Antibody Fv replacements against ferrous iron transport protein A

The target is a bacterial ferrous iron transport protein A, and the binder is an antibody Fv with a VH and a VL chain.

Target sequence: MNLDTLPIRASARITSIDWTAIPETEGHRLRSLGFDAGVKVQALHKGILFWRDPIAVRIGRMTVALRRKVAIAINCEQDT
Starting binder: VH: QVQLQESGAELVRPGASVKLSCKASGYISTNSNSNWVKQRPGQGLEWIGNIYPSTGITNYNQKFKDKATLTVDKSSNTAYIQLSSPTSEDSAVYYCTRIDDSGEYWGQGTTLTVSA VL: DIQLTQSPALMSASPGEKVTMTCSASSSDNVAYWYQQKPRSSPKPWIYLTKNLTSGVPARFSGSGSGTSYSLTISSMEAEDAATYYCQQNDDNTWTFGGGTKLELK

Predicted structure:
């Protein structure tokens, strides 16, 4: 599964990231925020912006908004 | 547009197991999150637990782990809560909620009364 | 295990008054969700991710906060705003509700 298909308010561990599907400047930002394989994330909410359908994701102690295109590129495994 | 229809009010004797239902109408995303919330008369909201219909994974408030069992029937879009060995402390309104890509929806609540 | 403390538990406001209520969390760096509940009605999602209004919520409402302190503000009280307001946070995969603030029309 990926962050776009992770259920809302579910936690997961990142298994891989397709960096080639993410624009360069956005990919640099995500790396600096700590997105990497093995990192825990949580989907918090969808539909933050009026004309976009972003996903609010918790990583560490931060909340980050990701576009759907970017969330699809982040593979994960839902916590049991 | 999603609507949640909860089962009707229940009057049960102490110890008589009870199962409440919450049927979702309309389209529901496969990544939905089904929750149950308890509210005693004049009291605040208590989260009981949730179930993810896609995976069957459940999480429980520690207070309710030996009281409540959450299940889902994906074919009928219906979530269930079963309360074991009801006591007067279980008399409350039980709300179901569903969160998906389109929003957060709450049922009208089911009143459970456990008689003396 | 998050503890949420709402204050005040009960307050009154006249039409047109500014209303502010608070939600204090035992842990830091989370987000808050707010729900409005009127008598004999289910809770309604009101504010999500600390500051975002749910669709249909009047613009006189706002949410703010960071760290351990979060607030709901009504810029100008209306009679229809009389309700109980609950804050909520996620603690990993679980939910915690605050005890509620009952707002009455004076």
């Amino acid at each position: 599964m990926n962050l776009d298909t992770l259920p809302i308010r579910a936690s997961a561990r990142i298994t891989s990231i397709d960096w080639t599907a993410i624009p360069e400047t956005e990919g640099h930002r995500l790396r600096s925020l700590g997105f990497d394989a093995g990192v825990k994330v949580q989907a918090l909410h969808k539909g933050i912006l009026f004309w976009r359908d972003p996903i609010a994701v918790r990583i560490g102690r931060m909340t980050v908004a990701l576009r759907r295109k970017v969330a699809i590129a982040i593979n994960c495994e839902q916590d049991t | 547009q999603v609507q949640l229809q909860e089962s009707g009010a229940e009057l049960v004797r102490p110890g008589a197991s009870v199962k409440l239902s919450c049927k979702a109408s309309g389209y529901i995303s496969t990544n939905s999150n089904s929750n149950w919330v308890k509210q005693r008369p004049g009291q605040g909201l208590e989260w009981i637990g949730n179930i993810y219909p896609s995976t069957g994974i459940t999480n429980y408030n520690q207070k309710f782990k030996d009281k409540a069992t959450l299940t889902v029937d994906k074919s009928s879009n219906t979530a269930y809560i079963q309360l074991s060995s009801p006591t007067s402390e279980d008399s409350a309104v039980y709300y179901c909620t569903r969160i998906d890509d389109s929003g957060e929806y709450w049922g009208q609540g089911t009143t459970l009364t456990v008689s003396a | 295990d998050i503890q949420l403390t709402q204050s005040p538990a009960l307050m009154s406001a006249s039409p047109g008054e500014k209303v502010t209520m608070t939600c204090s969390a035992s842990s830091s760096d989370n987000v808050a969700y707010w729900y409005q509940q009127k008598p004999r009605s289910s809770p309604k999602p009101w504010i999500y991710l600390t500051k975002n209004l749910t669709s249909g919520v009047p613009a006189r409402f706002s949410g703010s906060g960071s760290g351990t302190s979060y607030s709901l503000t009504i810029s100008s009280m209306e009679a229809e705003d009389a309700a109980t307001y609950y804050c909520q946070q996620n603690d990993d995969n679980t939910w915690t509700f605050g005890g509620g603030t009952k707002l009455e029309l004076k």

Every structure and every effect on binding described here was computed by a structure prediction model, which scored the interface; nothing was measured. Residues are numbered sequentially along each chain.

Trial 1 made the replacement VL D29->Y/N93->Y in the starting design. Under this pair, binding to the target was predicted to be worse. D29, in CDR-L1, had formed a salt bridge with the target's R61 and a backbone hydrogen bond to its R58, while N93, in CDR-L3, had hydrogen-bonded to the target's S11. The model could not place the variant reliably, so the tyrosines' own contacts are unknown. Losing the acid beside two arginines may have contributed. The starting design remained the best design so far.

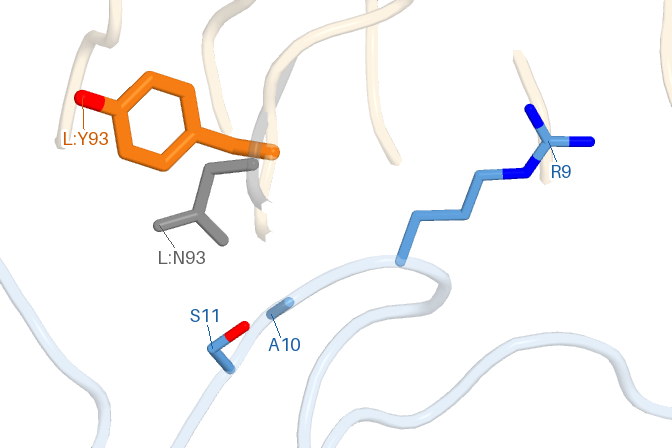
Close-up of VL N93->Y, with old side chain gray, new one orange and target residues R9, A10 and S11 blue. In every panel, a dashed line is a polar contact in that particular model; the text follows the consensus of the predictions, so the two can differ.

Trial 2 took the best design so far and made VL Y48->S/W95->Q. Carrying both, the binder was predicted to bind worse than the best design so far. Framework residue Y48 had packed on the target's H45, and W95, in CDR-L3, on its R9. In a shifted pose, S48 had no lasting contact with the target and Q95 lay against R61 instead. Serine is probably too small to replace the tyrosine's packing. The pair was not kept.

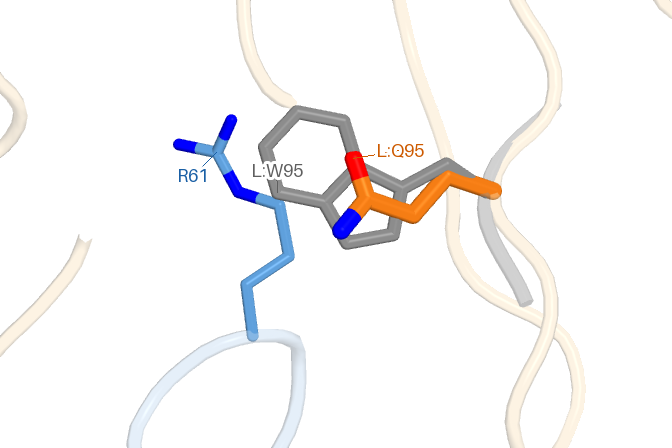
Close-up of VL W95->Q near target residue R61, with the old binder laid onto the new pose.

Trial 3 made VL D29->E/N93->Y in the best design so far. When the two were introduced, the complex with the target was predicted to be weaker. Glutamate keeps the negative charge that D29 held out to the target's R61, and N93 again gave up its place by S11 to a tyrosine. The placement was too uncertain to show what either new residue did, and the contacts do not say which one mattered. The best design so far was unchanged.

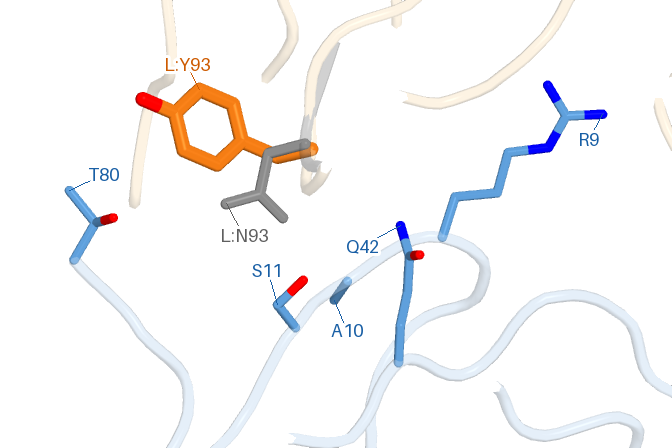
Close-up of VL N93->Y with target residues R9, A10, S11, Q42 and T80.

Trial 4 made a single replacement in the best design so far, VH T55->L. Judged against that design, the variant's hold on the target was predicted to be looser. T55, in CDR-H2, had made only slight contact with the target's Q78. L55 packed on the target's L44 and H45, but in a different pose of the whole binder. The new greasy contact apparently did not make up for that shift. T55 stayed.

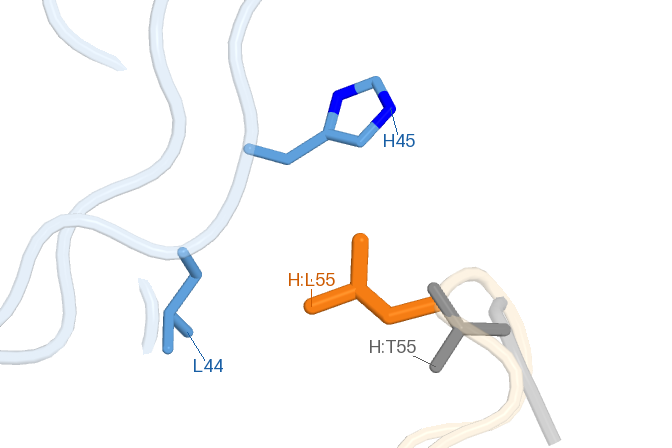
Close-up of VH T55->L with target residues L44 and H45, the old binder laid onto the new pose.

Trial 5 made VH S54->W and VL D29->Y in the best design so far. Under this combination, binding to the target was predicted to be worse. S54, in CDR-H2, had grazed the target's P7; W54 found no lasting contact. Y29 kept only a light touch on the target's R58 and R61, without the salt bridge to R61, as expected for an uncharged side chain. VH D101 also lost its salt bridge with the target's R68, and VL N30 its hydrogen bond to R58. Neither replacement was carried forward.

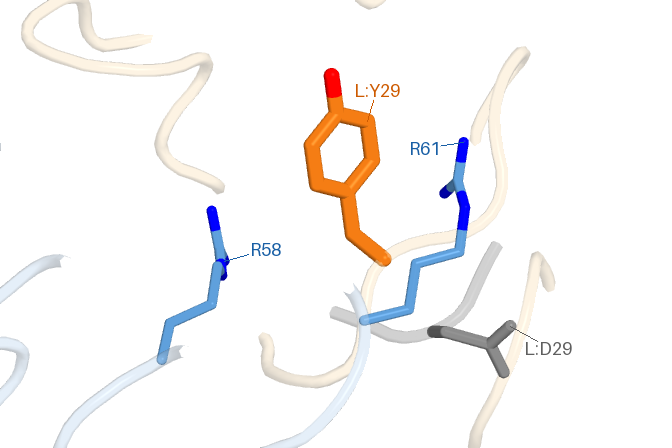
Close-up of VL D29->Y with target residues R58 and R61.

Trial 6 made VL Y33->R alone in the best design so far. Carrying it, the binder was predicted to bind far worse than the best design so far. Y33, in CDR-L1, had packed on the target's R9 and hydrogen-bonded to the backbone of its L44. No trustworthy placement emerged for R33. A second positive charge beside R9 probably caused repulsion. Y33 was retained.

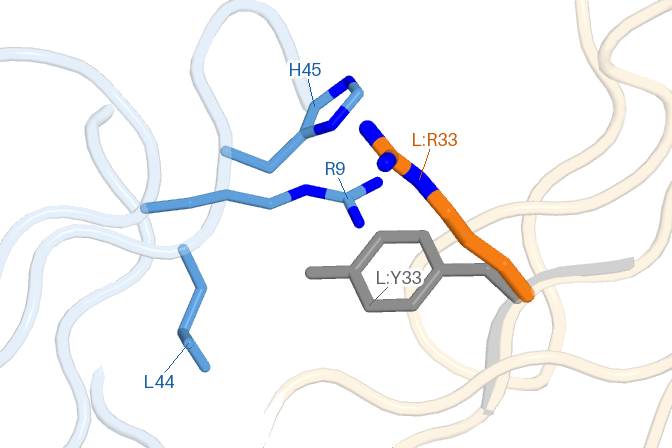
Close-up of VL Y33->R with target residues R9, L44 and H45, the variant laid onto the earlier design's pose.

Trial 7 made VH D100->I alone in the best design so far. When it was introduced, the complex with the target was predicted to be tighter. D100, in CDR-H3, had only brushed the target's I8, and I100 did much the same. Elsewhere, VL Y35 gained a hydrogen bond to the target's R9. The direct contacts explain little, though an oily side chain may simply sit more comfortably than a charged one near I8. This variant became the best design so far.

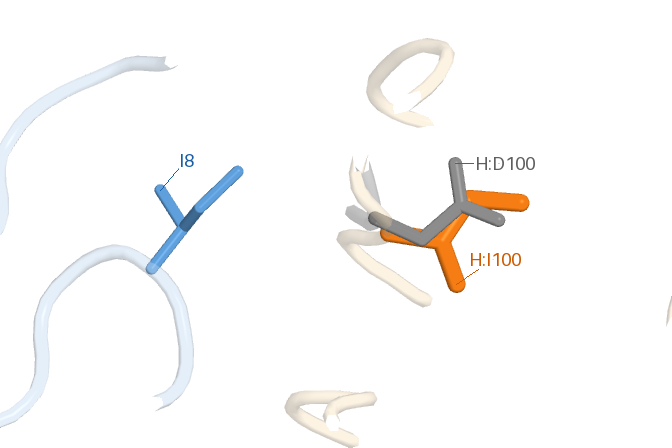
Close-up of VH D100->I with target residue I8.

Trial 8 made VL N90->F/D92->E, both in CDR-L3, in the best design so far. Judged against that design, the variant's hold on the target was predicted to be firmer. N90 had lightly touched the target's R9, Q42 and L44; F90 packed on all three and on A10. D92 had bonded to S11, K40 and Q42, but lay near the like-charged D79. E92 kept only the salt bridge with K40. The larger aromatic surface of F90 may have helped, though the pair cannot separate the two effects. Both were carried forward.

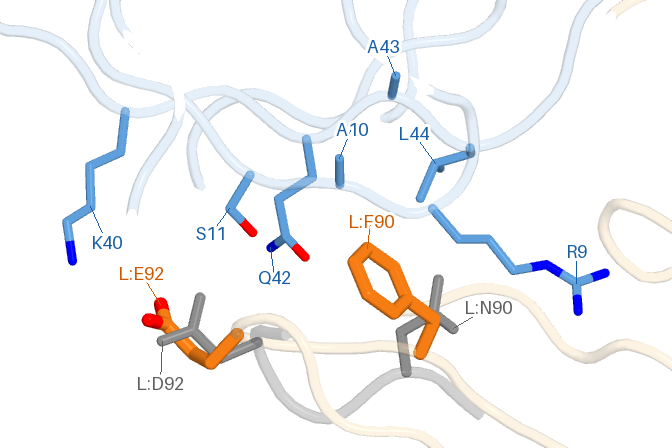
Close-up of VL N90->F/D92->E with target residues R9, A10, S11, K40, Q42, A43 and L44.

Trial 9 made VH T55->R and VL W95->E in the best design so far. Under this combination, binding to the target was predicted to be better. R55 only skimmed the target's E77, Q78 and T80. E95 exchanged the tryptophan's packing on the target's R9 for a salt bridge, a natural match of opposite charges that may have helped. F90 gained a backbone hydrogen bond to R58, while VL D29 lost its own to the same residue. The two replacements were not separated, and both entered the new best design so far.

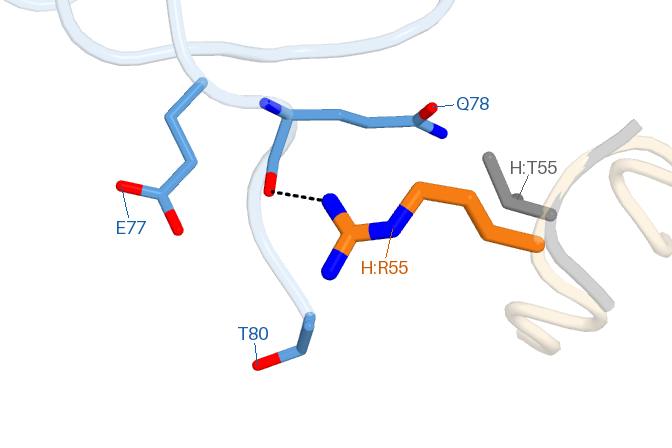
Close-up of VH T55->R with target residues E77, Q78 and T80.

Trial 10 made VH E104->R and VL D91->N in the best design so far. Carrying both, the binder was predicted to bind far worse than the best design so far. E104, in CDR-H3, had formed a salt bridge with the target's R9, and D91, in CDR-L3, a backbone hydrogen bond to its Q42. The variant's pose was unreliable. Arginine at 104 would set like charges against each other at R9, a likely part of the problem. Neither replacement was kept.

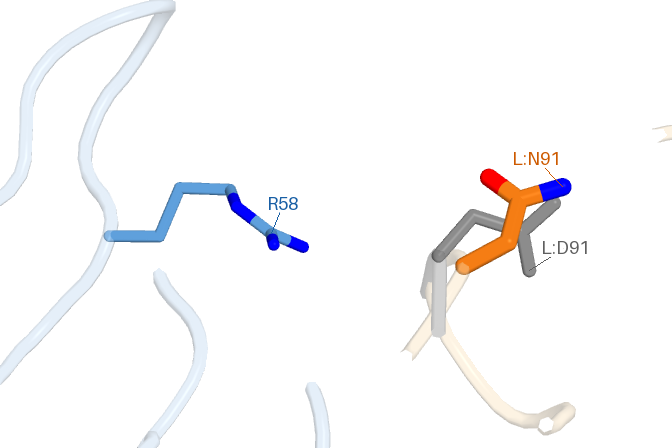
Close-up of VL D91->N with target residue R58, the variant laid onto the earlier design's pose.

Trial 11 made VL Y48->D/E95->P in the best design so far. When the two were introduced, the complex with the target was predicted to be much weaker. Y48 had packed on the target's H45 and I48, and E95 had held R9 through a salt bridge. The model settled on no dependable pose for the pair. Proline cannot supply the charge that E95 offered R9, which may account for some of the loss. The best design so far stood.

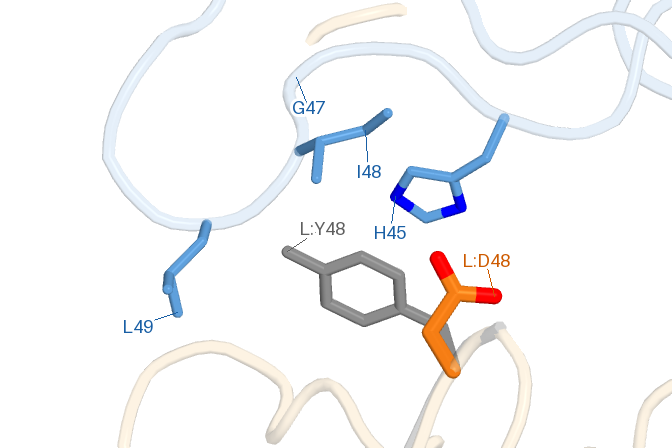
Close-up of VL Y48->D with target residues H45, G47, I48 and L49, the variant laid onto the earlier design's pose.

Trial 12 made VL F90->N alone in the best design so far. Judged against that design, the variant's hold on the target was predicted to be far looser. F90 had packed on the target's R9, Q42 and L44 and made a backbone hydrogen bond to R58. N90 kept only the packing on R9, and E92 now lay near the like-charged D79. The smaller, polar side chain probably covers too little of this surface. F90 stayed.

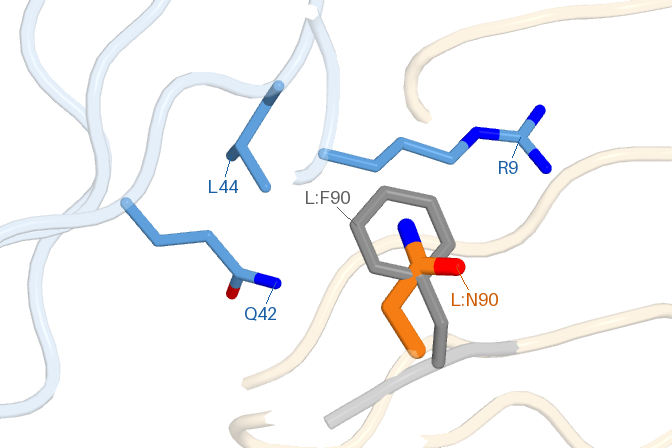
Close-up of VL F90->N with target residues R9, Q42 and L44.

Trial 13 made VH D101->S and VL E95->P in the best design so far. Under this combination, binding to the target was predicted to be far worse. D101, in CDR-H3, had packed on the target's K46 and formed a salt bridge with it, as E95 had with R9. The variant could not be placed with confidence. Both replacements remove a negative charge facing a basic residue, a plausible reason for the drop. Both acids were kept.

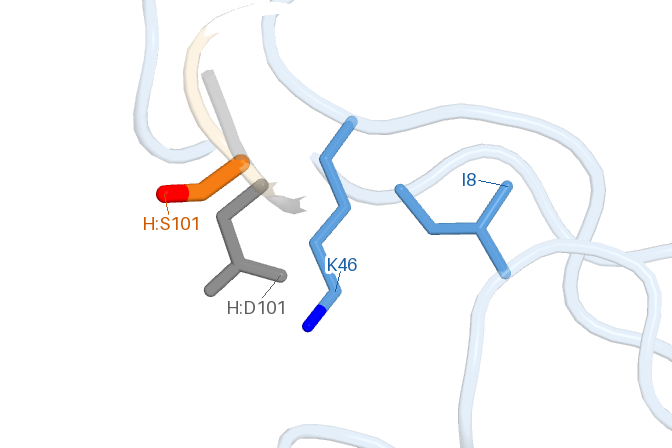
Close-up of VH D101->S with target residues I8 and K46, the variant laid onto the earlier design's pose.

Trial 14 made VH Y52->W and VL N30->P in the best design so far. Carrying both, the binder was predicted to bind far worse than the best design so far. Y52, in CDR-H2, had packed on the target's P7 and A10 and hydrogen-bonded to the backbone of R9 and A10. W52 still packed there, but without those hydrogen bonds. P30, in CDR-L1, traded N30's hydrogen bond to R58 for packing on R61 and M62. VH N31 and N33 also lost hydrogen bonds to the backbone of T5 and I8. The lost polar contacts probably outweighed the added bulk. The pair was dropped.

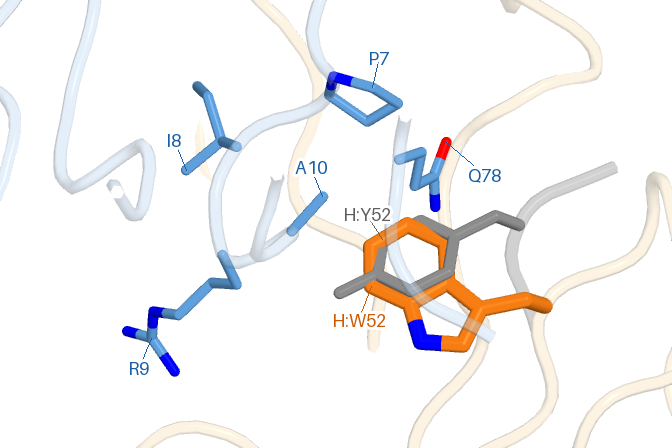
Close-up of VH Y52->W with target residues P7, I8, R9, A10 and Q78.

Trial 15 made VH R55->Q and VL Y48->R in the best design so far. When the two were introduced, the complex with the target was predicted to be much weaker. R55 had made only light contact with the target's E77, Q78 and T80, whereas Y48 had packed on its H45 and I48. No firm pose was found. Arginine lacks the aromatic ring that Y48 laid against that patch, a possible cause. Neither was adopted.

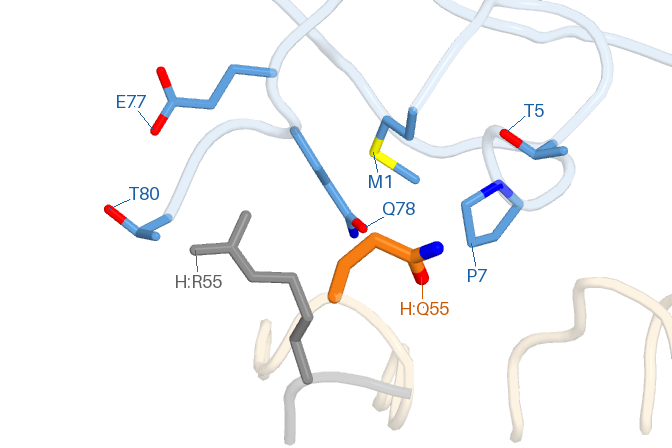
Close-up of VH R55->Q with target residues M1, T5, P7, E77, Q78 and T80, the variant laid onto the earlier design's pose.

The overall best was therefore the design from trial 9, which carries VH T55->R/D100->I and VL N90->F/D92->E/W95->E. It was predicted to bind far better than the starting design.

Final binder: VH: QVQLQESGAELVRPGASVKLSCKASGYISTNSNSNWVKQRPGQGLEWIGNIYPSRGITNYNQKFKDKATLTVDKSSNTAYIQLSSPTSEDSAVYYCTRIIDSGEYWGQGTTLTVSA VL: DIQLTQSPALMSASPGEKVTMTCSASSSDNVAYWYQQKPRSSPKPWIYLTKNLTSGVPARFSGSGSGTSYSLTISSMEAEDAATYYCQQFDENTETFGGGTKLELK

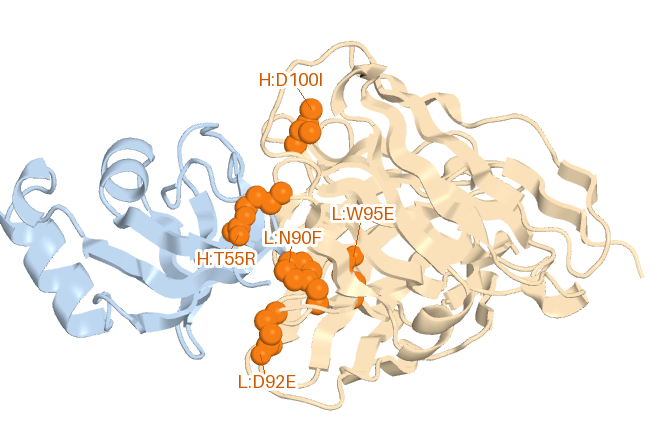
The whole final complex, with the target pale blue, the binder pale orange and the side chains that differ from the start shown as orange spheres.

The predictions favor a binder that answers this target's basic residues with acids. R9 is the center: VH E104 and VL E95 form salt bridges with it, and VL Q88 and Y35 add hydrogen bonds. VH D101 serves K46 and VL D29 serves R61. Replacing any of these acids coincided with a loss, although always alongside a second replacement. Arginine at VL 33, tested alone, is one to avoid.

Aromatic side chains suit the surface between these charges. The clearest case is VL 90, where phenylalanine was favored and a return to asparagine alone was costly. VL 48 seems to want its tyrosine against H45 and I48, since serine, aspartate and arginine all appeared in losing pairs. At VH 52, tyrosine offers both packing and hydrogen bonds, and tryptophan, tested only in a pair, lost the latter.

At the edges, isoleucine was preferred to aspartate at VH 100, near I8. At VH 55, leucine alone was unfavorable, while arginine came in with a winning pair, so its own value remains unsettled.